# Replacing residues in a minibinder against a helix-turn-helix domain

The target was a helix-turn-helix DNA-binding domain protein.

Target sequence: MTKQSELLGNVLLGLADIAELLGLSPASVRTYHTDANRRRREGNPLDQDMPAPDMVIGRTPAWKRETIDAWKSEREAAAQRNLDRLRQPRGPRTPEPVA

Starting minibinder: SNFVPSKSPKEALKRLRKALEKGDVELAEDLTVELVDMILKEKDKKKHKKLKKKTVDTFLKVLNSPVGKSLPSKKRDAFSIMINYVEVIPN

Folding the sequences together gives this model.
Amino acid sequence: MTKQSELLGNVLLGLADIAELLGLSPASVRTYHTDANRRRREGNPLDQDMPAPDMVIGRTPAWKRETIDAWKSEREAAAQRNLDRLRQPRGPRTPEPVA
Amino acid sequence: SNFVPSKSPKEALKRLRKALEKGDVELAEDLTVELVDMILKEKDKKKHKKLKKKTVDTFLKVLNSPVGKSLPSKKRDAFSIMINYVEVIPN
Repeated sequence: MTKQSELLGNVLLGLADIAELLGLSPASVRTYHTDANRRRREGNPLDQDMPAPDMVIGRTPAWKRETIDAWKSEREAAAQRNLDRLRQPRGPRTPEPVA
Repeated sequence: SNFVPSKSPKEALKRLRKALEKGDVELAEDLTVELVDMILKEKDKKKHKKLKKKTVDTFLKVLNSPVGKSLPSKKRDAFSIMINYVEVIPN
């Protein structure tokens, strides 16, 4: 069951709130938001992309705290998958003839 | 190919900027892994946060520049993925 304070006190975050929460610069968060929107429009989202806003108030995007927490987890998982792939021995190699 | 390690974080950042401007995805990836390792080894919290921030800022400066905006989408997306290697490191 969600705590009352989580439901009432931390419902919606703007870009600046997200930057502070995650320890990112405001410019970084704005860029991530803009790029994620572009990728969604083009049909090519990345696993790590900042999610679509839960609400747009006027022209101001807003997210629920839980949406941003899930995004943080997804970014970490995506980074780990990519690092695991990079650390695998050798990429594809040219087939060698059998003697 | 053979990757020649950078002699310092400052050299690594300079090499990274140039690789990004040229769209050299393979070299940028090697340098990003090198910088991630340098950040993780840095025990001084202030230097740790500073190097992390400089690395992310290097990516963003290029991606938001005219040169970066003219890069093919696949290369820009690869660079966005590399930023994430750095950003997920705890402060």

Nothing was measured at the bench; all structures and outcomes here were computed predictions.

## Round 1: Ile81→Arg

The predicted verdict on Ile81→Arg was that it was inconsequential. In the binder's fifth helix, isoleucine had rested against target Leu46. Arginine, whose long stem can stand in for a hydrophobic side chain, kept that contact and also reached target Gln48. The extra reach brought no evident benefit, and the starting design remained the running best.

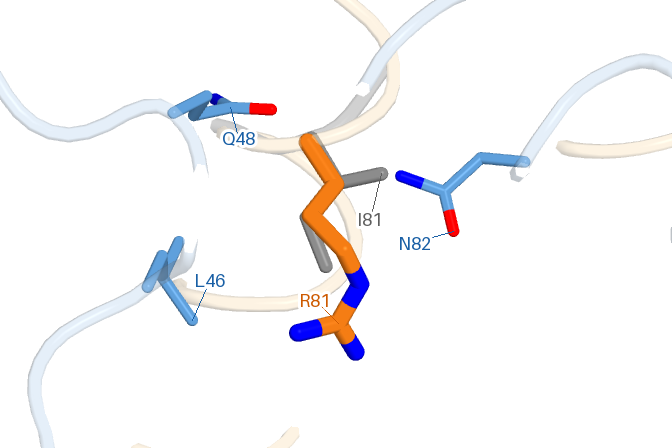
Ile81→Arg, with the old side chain in gray, the new one in orange, and target Leu46, Gln48 and Asn82 in blue. The close-ups each come from a single predicted structure, whose polar contacts are dashed; a bond that most other predictions lack is treated as absent in the text.

## Round 2: Ser80→Glu

The Ser80→Glu variant was predicted to bind the target better. This fifth-helix serine had offered only a backbone hydrogen bond to target Gln48. Glutamate kept it, lay against target Tyr32 and Asp35, and formed a salt bridge with target Arg39. A polar group long enough to reach Arg39 plausibly outweighed the cost of approaching the target's acidic Asp35 and Asp49. The replacement was carried forward.

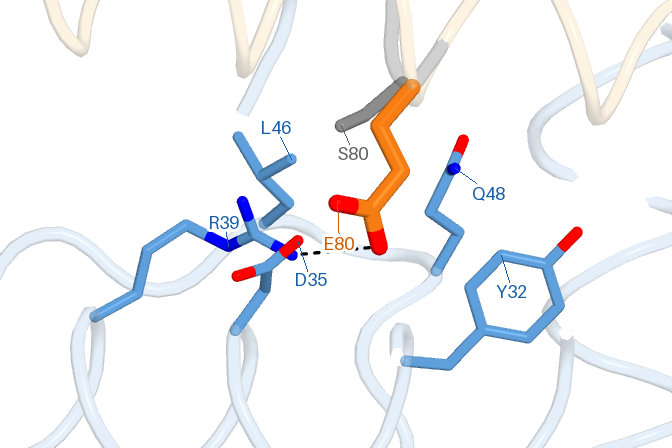
Ser80→Glu among target Tyr32, Asp35, Arg39 and Gln48.

## Round 3: Val25→Arg

Relative to the running best, Val25→Arg did essentially nothing to predicted binding. Valine, in the binder's second helix, had touched target Pro95, whereas arginine found no lasting partner. That contact near the target's end therefore seemed dispensable. Valine stayed.

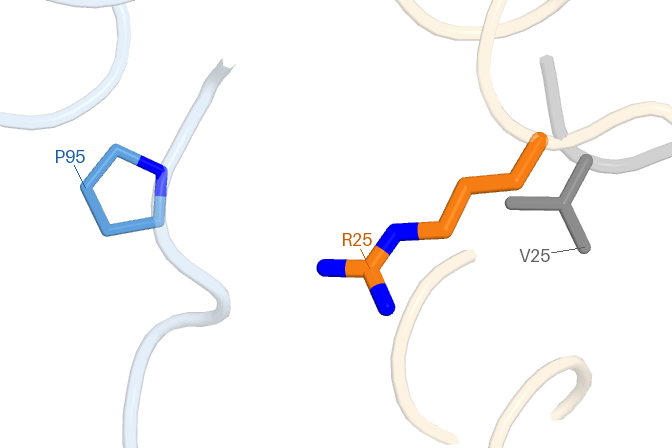
Val25→Arg with target Pro95.

## Round 4: Ile83→Leu

Placed in the running best, Ile83→Leu shifted predicted binding favorably. The fifth-helix isoleucine had only grazed target Tyr32, but leucine settled against it. The two side chains are the same size, so moving the branch farther from the backbone probably gave a better fit to the aromatic ring. Elsewhere, binder Arg76 gained a salt bridge with target Asp35, while binder Glu87 lost one with target Arg75. Leucine was kept.

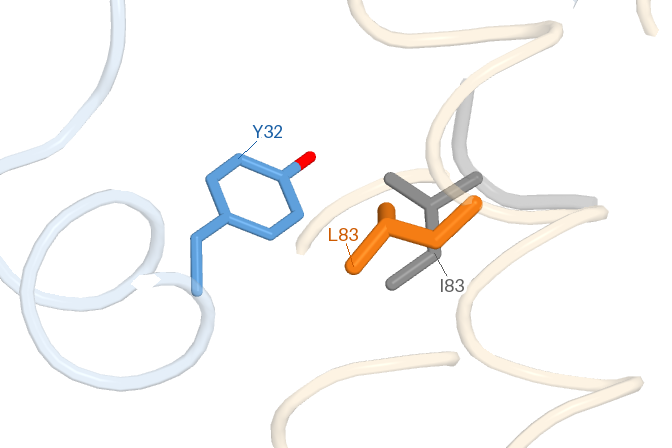
Ile83→Leu beside target Tyr32.

## Round 5: Glu80→Phe

The computed verdict on Glu80→Phe was that it was detrimental. Phenylalanine still leaned on target Tyr32 but gave up the salt bridge with target Arg39 and the backbone hydrogen bond to target Gln48. Although it removed a negative charge from beside the target's aspartates, a nonpolar ring apparently suited these charged surroundings poorly. Glutamate stayed.

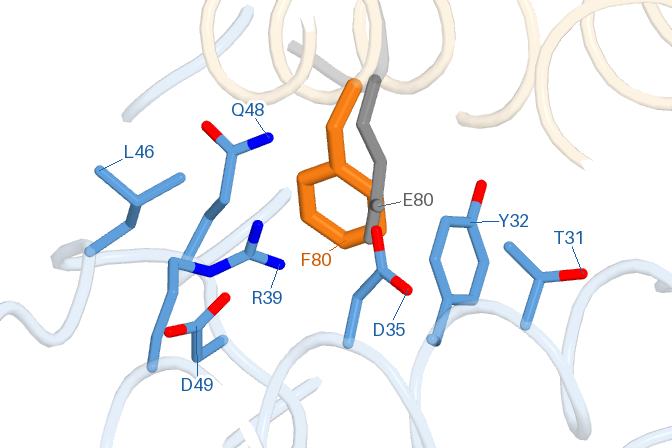
Glu80→Phe among target Tyr32, Asp35, Arg39, Gln48 and Asp49.

## Round 6: Ile81→Thr

The Ile81→Thr variant was expected to bind about as well as the running best. Threonine, smaller and bearing a hydroxyl, exchanged isoleucine's packing against target Leu46 for a hydrogen bond to target Gln48. The trade appeared even, and it was not adopted.

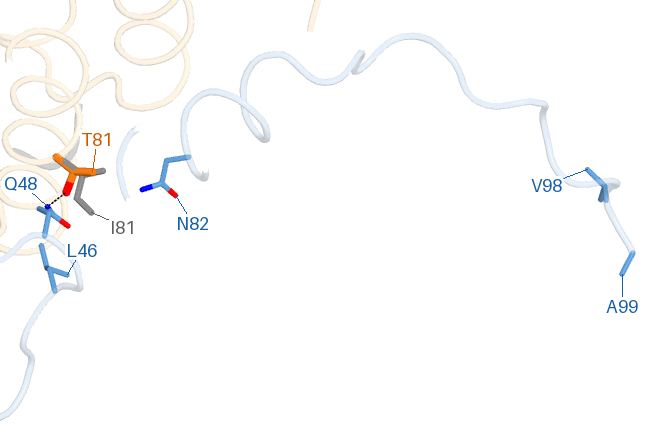
Ile81→Thr with target Leu46, Gln48 and Asn82.

## Round 7: Tyr85→Ile

What Tyr85→Ile did to predicted binding was improve it. From the fifth helix, old and new side chains alike lay against target Ala79, Asn82, Leu83 and Leu86, so the partners alone did not explain the gain. A compact aliphatic group may have fitted this largely nonpolar surface better. New contacts from binder Glu26 and Glu29 to target Arg90 may also have helped. Isoleucine joined the running best.

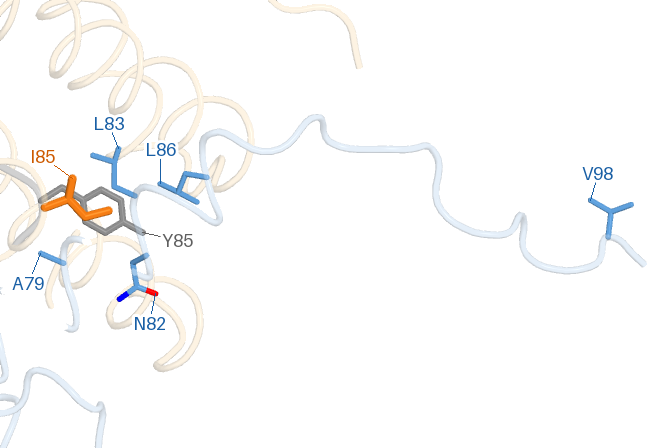
Tyr85→Ile against target Ala79, Asn82, Leu83 and Leu86.

## Round 8: Glu80→Asn

Introduced into the running best, Glu80→Asn left modelled binding where it was. The neutral amide lost the salt bridge but hydrogen-bonded to target Asp35 and Arg39, with no charge to repel the aspartate. This suggested that the position needed polar contact with these residues more than a negative charge. Glutamate was retained.

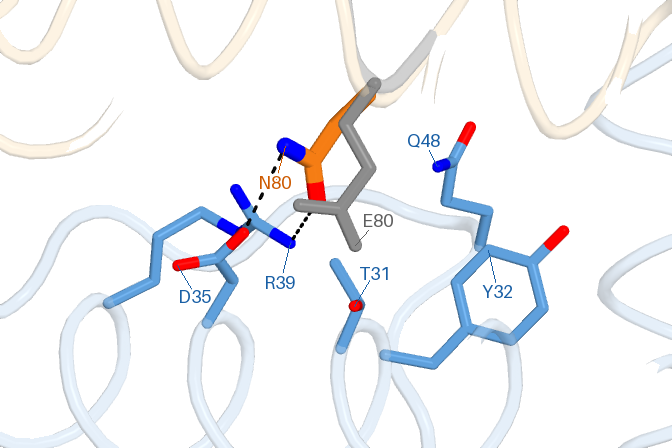
Glu80→Asn among target Tyr32, Asp35, Arg39 and Gln48.

## Round 9: Glu29→Val

Glu29→Val was judged inconsequential in the prediction. Valine preserved this second-helix position's packing against target Leu86 but could not form its salt bridge with target Arg90. Binder Glu26 let go of that arginine too, which implied that holding it was worth little. The running best was unchanged.

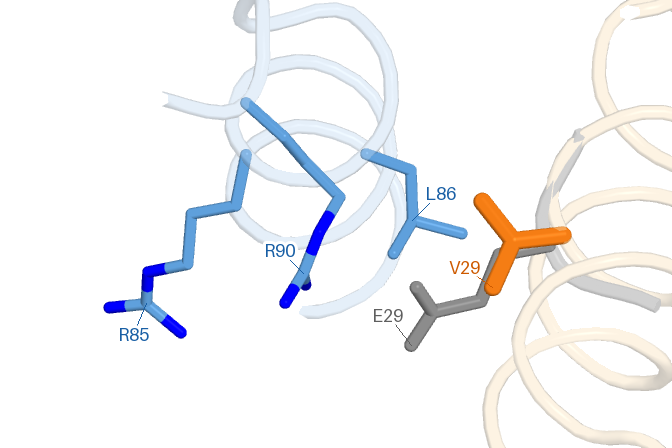
Glu29→Val near target Arg85, Leu86 and Arg90.

## Round 10: Asn64→Leu

The Asn64→Leu variant was predicted to bind about equally well. Asparagine, in the binder's third helix, had hydrogen-bonded to target Thr31, while leucine merely brushed target Ala27 and Thr31. Hydrogen bonds that compete with water often contribute little, as may have been the case here. Asparagine stayed.

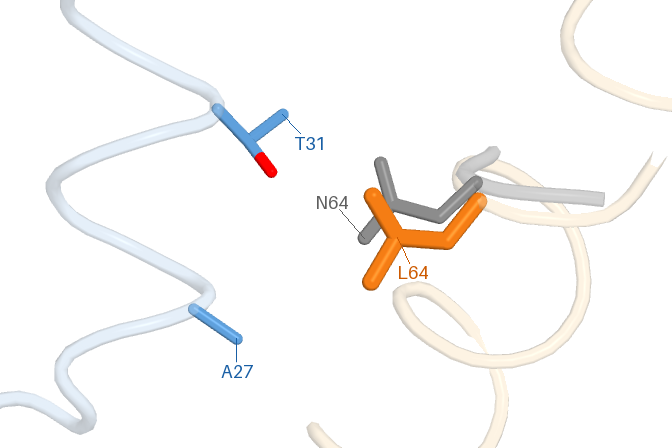
Asn64→Leu beside target Ala27 and Thr31.

## Round 11: Val88→Tyr

Compared with the running best, Val88→Tyr made essentially no difference to computed binding. Near the end of the fifth helix, tyrosine kept valine's contacts with target Glu76 and Ala79 and added packing and a hydrogen bond with target Gln80. There seemed to be room for a ring but no reward for it, so valine remained.

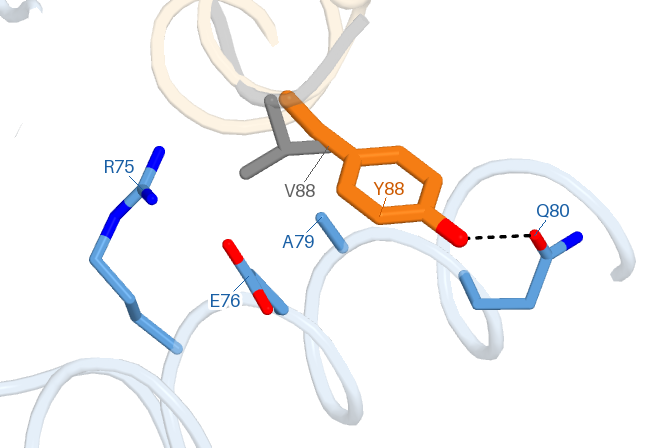
Val88→Tyr with target Glu76, Ala79 and Gln80.

## Round 12: Arg76→Ile

Arg76→Ile, placed in the running best, did not shift predicted binding appreciably. This fifth-helix arginine had formed a salt bridge with target Asp35 while sitting near the positive target Arg38. Isoleucine hardly reached either, so losing an attraction and a repulsion together may have cancelled out. Arginine was retained.

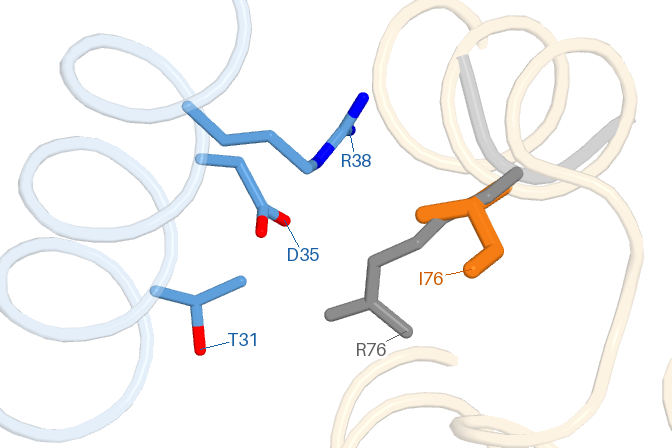
Arg76→Ile near target Thr31, Asp35 and Arg38.

## Round 13: Arg76→Gln

The prediction for Arg76→Gln came back neutral. Glutamine gave up the salt bridge with target Asp35 and made no persistent contact of its own. With polar and nonpolar substitutes both tolerated, binder position 76 appeared to contribute little overall. The replacement was set aside.

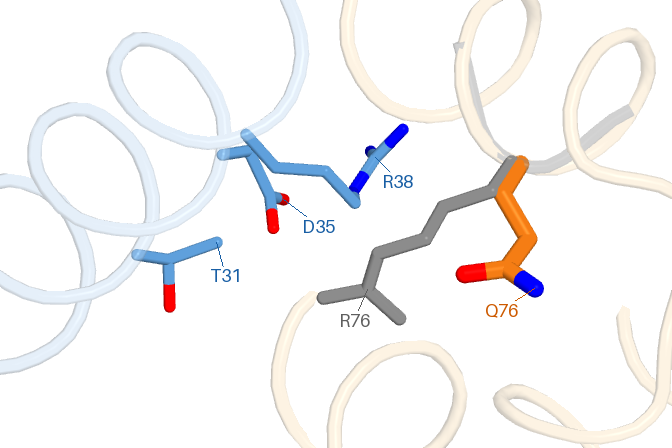
Arg76→Gln with target Thr31, Asp35 and Arg38.

## Round 14: Glu87→Pro

The Glu87→Pro variant was predicted to bind the target worse. Glutamate had nestled against target Leu24 and Tyr32 and hydrogen-bonded to target Ser28 and Tyr32. Proline kept only the Leu24 contact, and binder Asn84 lost its hydrogen bond to target Gln48. Besides lacking a polar tip, proline has no backbone amide hydrogen and may have disturbed the fifth helix. Glutamate stayed.

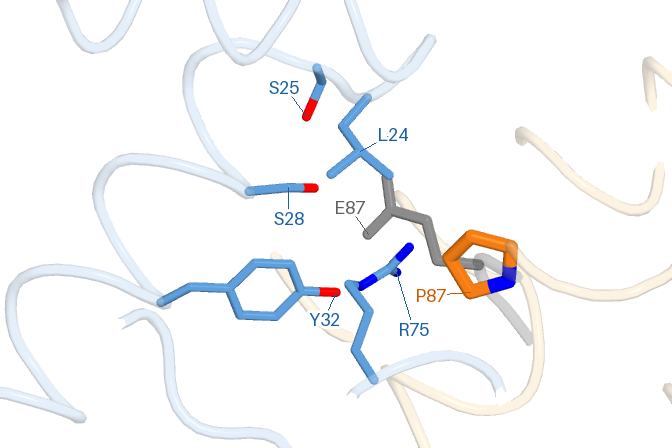
Glu87→Pro among target Leu24, Ser28, Tyr32 and Arg75.

## Round 15: Leu40→Arg

What Leu40→Arg did to modelled binding was essentially nothing. The second-helix leucine had only skimmed target Arg87, and arginine put a like charge near it. Long, flexible side chains can keep their charges hydrated, which perhaps softened the repulsion. Leucine remained.

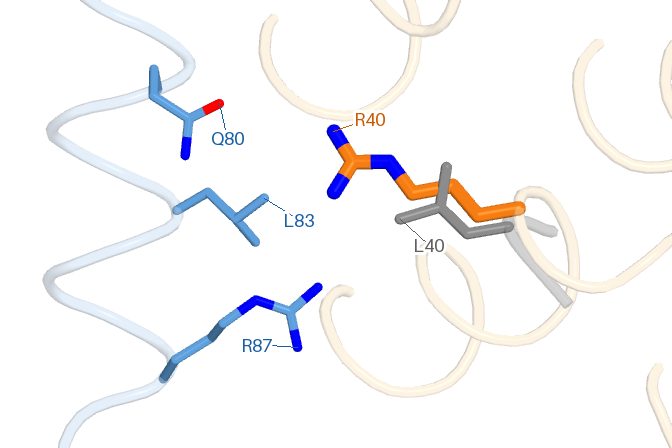
Leu40→Arg near target Gln80, Leu83 and Arg87.

## Round 16: Glu29→Arg

In the running best, Glu29→Arg left expected binding about the same. Reversing the charge turned the salt bridge with target Arg90 into a like-charge pairing. However, arginine packed against target Leu86 and Arg90 and hydrogen-bonded to the backbone of target Arg85 and Leu86, possibly in compensation. It was not carried forward.

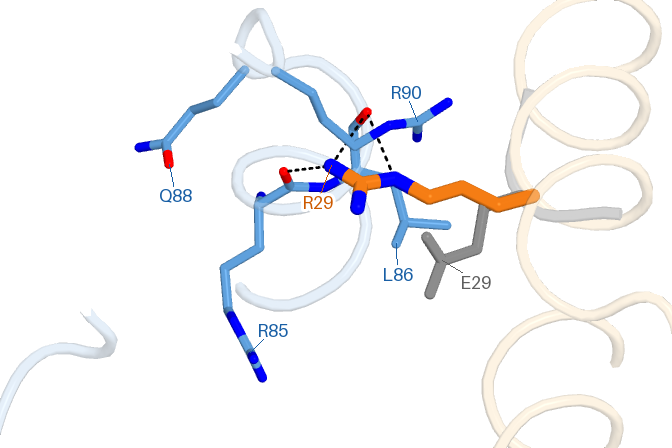
Glu29→Arg beside target Arg85, Leu86 and Arg90.

## Round 17: Asp30→Gln

Asp30→Gln was computed to be inconsequential. The second-helix aspartate had formed a salt bridge with target Arg90, whereas glutamine had no stable partner, and binder Glu26 also lost hold of that arginine. Pairing with Arg90 again looked optional. Aspartate stayed.

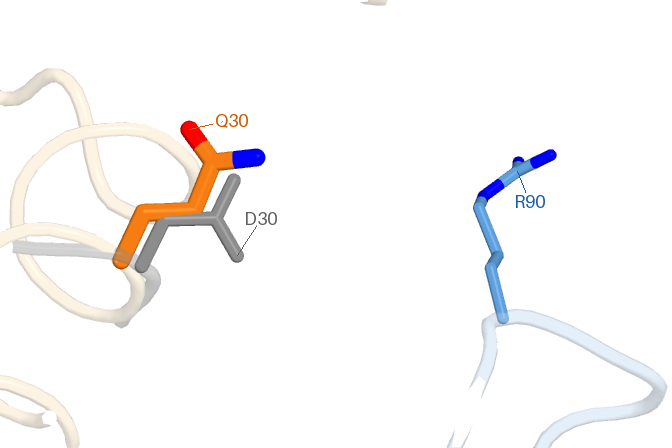
Asp30→Gln with target Arg90.

## Round 18: Ile81→Arg

Made this time in the updated running best, the Ile81→Arg variant was predicted to bind about equally well. Arginine kept isoleucine's contact with target Asn82, lost that with target Leu46, and approached the positive target Arg85. Binder Asp77 picked up Leu46, perhaps offsetting the loss. Isoleucine was retained.

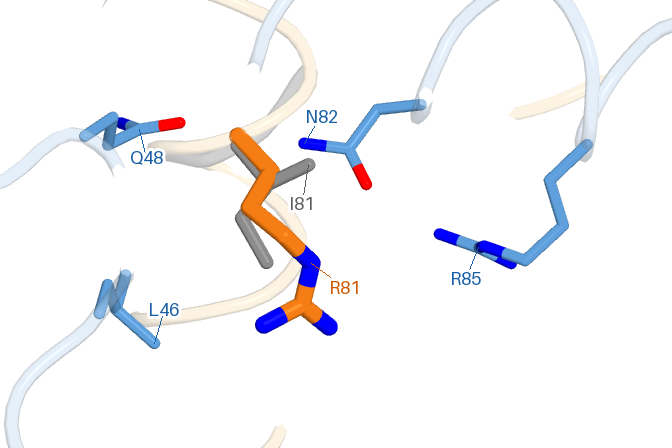
Ile81→Arg among target Leu46, Gln48, Asn82 and Arg85.

## Round 19: Glu87→Lys

Relative to the running best, Glu87→Lys reduced predicted binding. Lysine still hydrogen-bonded to target Tyr32, but it lost the bond to target Ser28 and the packing against target Leu24 and Tyr32, and it brought positive charge near target Arg75. Taken with the proline result, this suggested that the site preferred a snugly placed hydrogen-bond acceptor. Glutamate was kept.

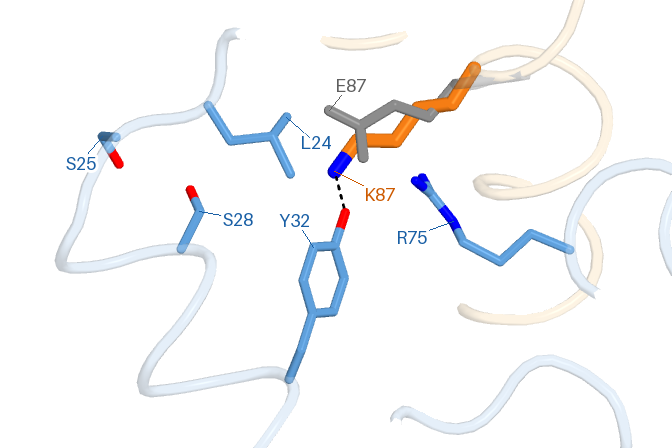
Glu87→Lys among target Leu24, Ser28, Tyr32 and Arg75.

## The final design and what the target wants

The best design overall was the one from round 7, carrying Ser80→Glu, Ile83→Leu and Tyr85→Ile. It was predicted to bind far better than the start, and its interface was modelled with confidence.

Final sequence: SNFVPSKSPKEALKRLRKALEKGDVELAEDLTVELVDMILKEKDKKKHKKLKKKTVDTFLKVLNSPVGKSLPSKKRDAFEIMLNIVEVIPN

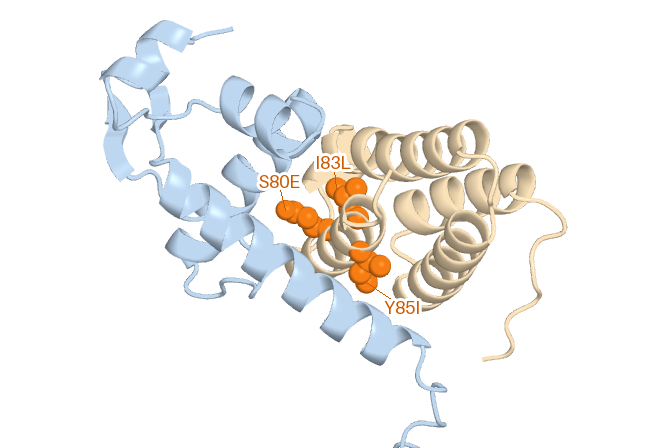
The whole final complex, with the target in pale blue, the binder in pale orange, and the side chains that differ from the start as orange spheres.

The predictions favored an interface carried by the binder's fifth helix. At position 80 they preferred a polar side chain able to reach target Arg39, either glutamate or asparagine. They favored leucine at 83 against target Tyr32, isoleucine at 85 against target Ala79, Leu83 and Leu86, and glutamate at 87 bonding to target Ser28 and Tyr32. Binder Asp77 paired with target Arg38 and Arg39, and binder Asn84 bonded to target Gln48 and Arg75, but neither was varied, so their importance remained untested.

Binder positions 25, 29, 30, 40, 64, 76, 81 and 88 accepted the replacements tried with little predicted effect, even when salt bridges or hydrogen bonds came and went. The choices the predictions argued against were a short serine or a nonpolar ring at 80, isoleucine at 83, a bulky tyrosine at 85, and proline or a positive charge at 87.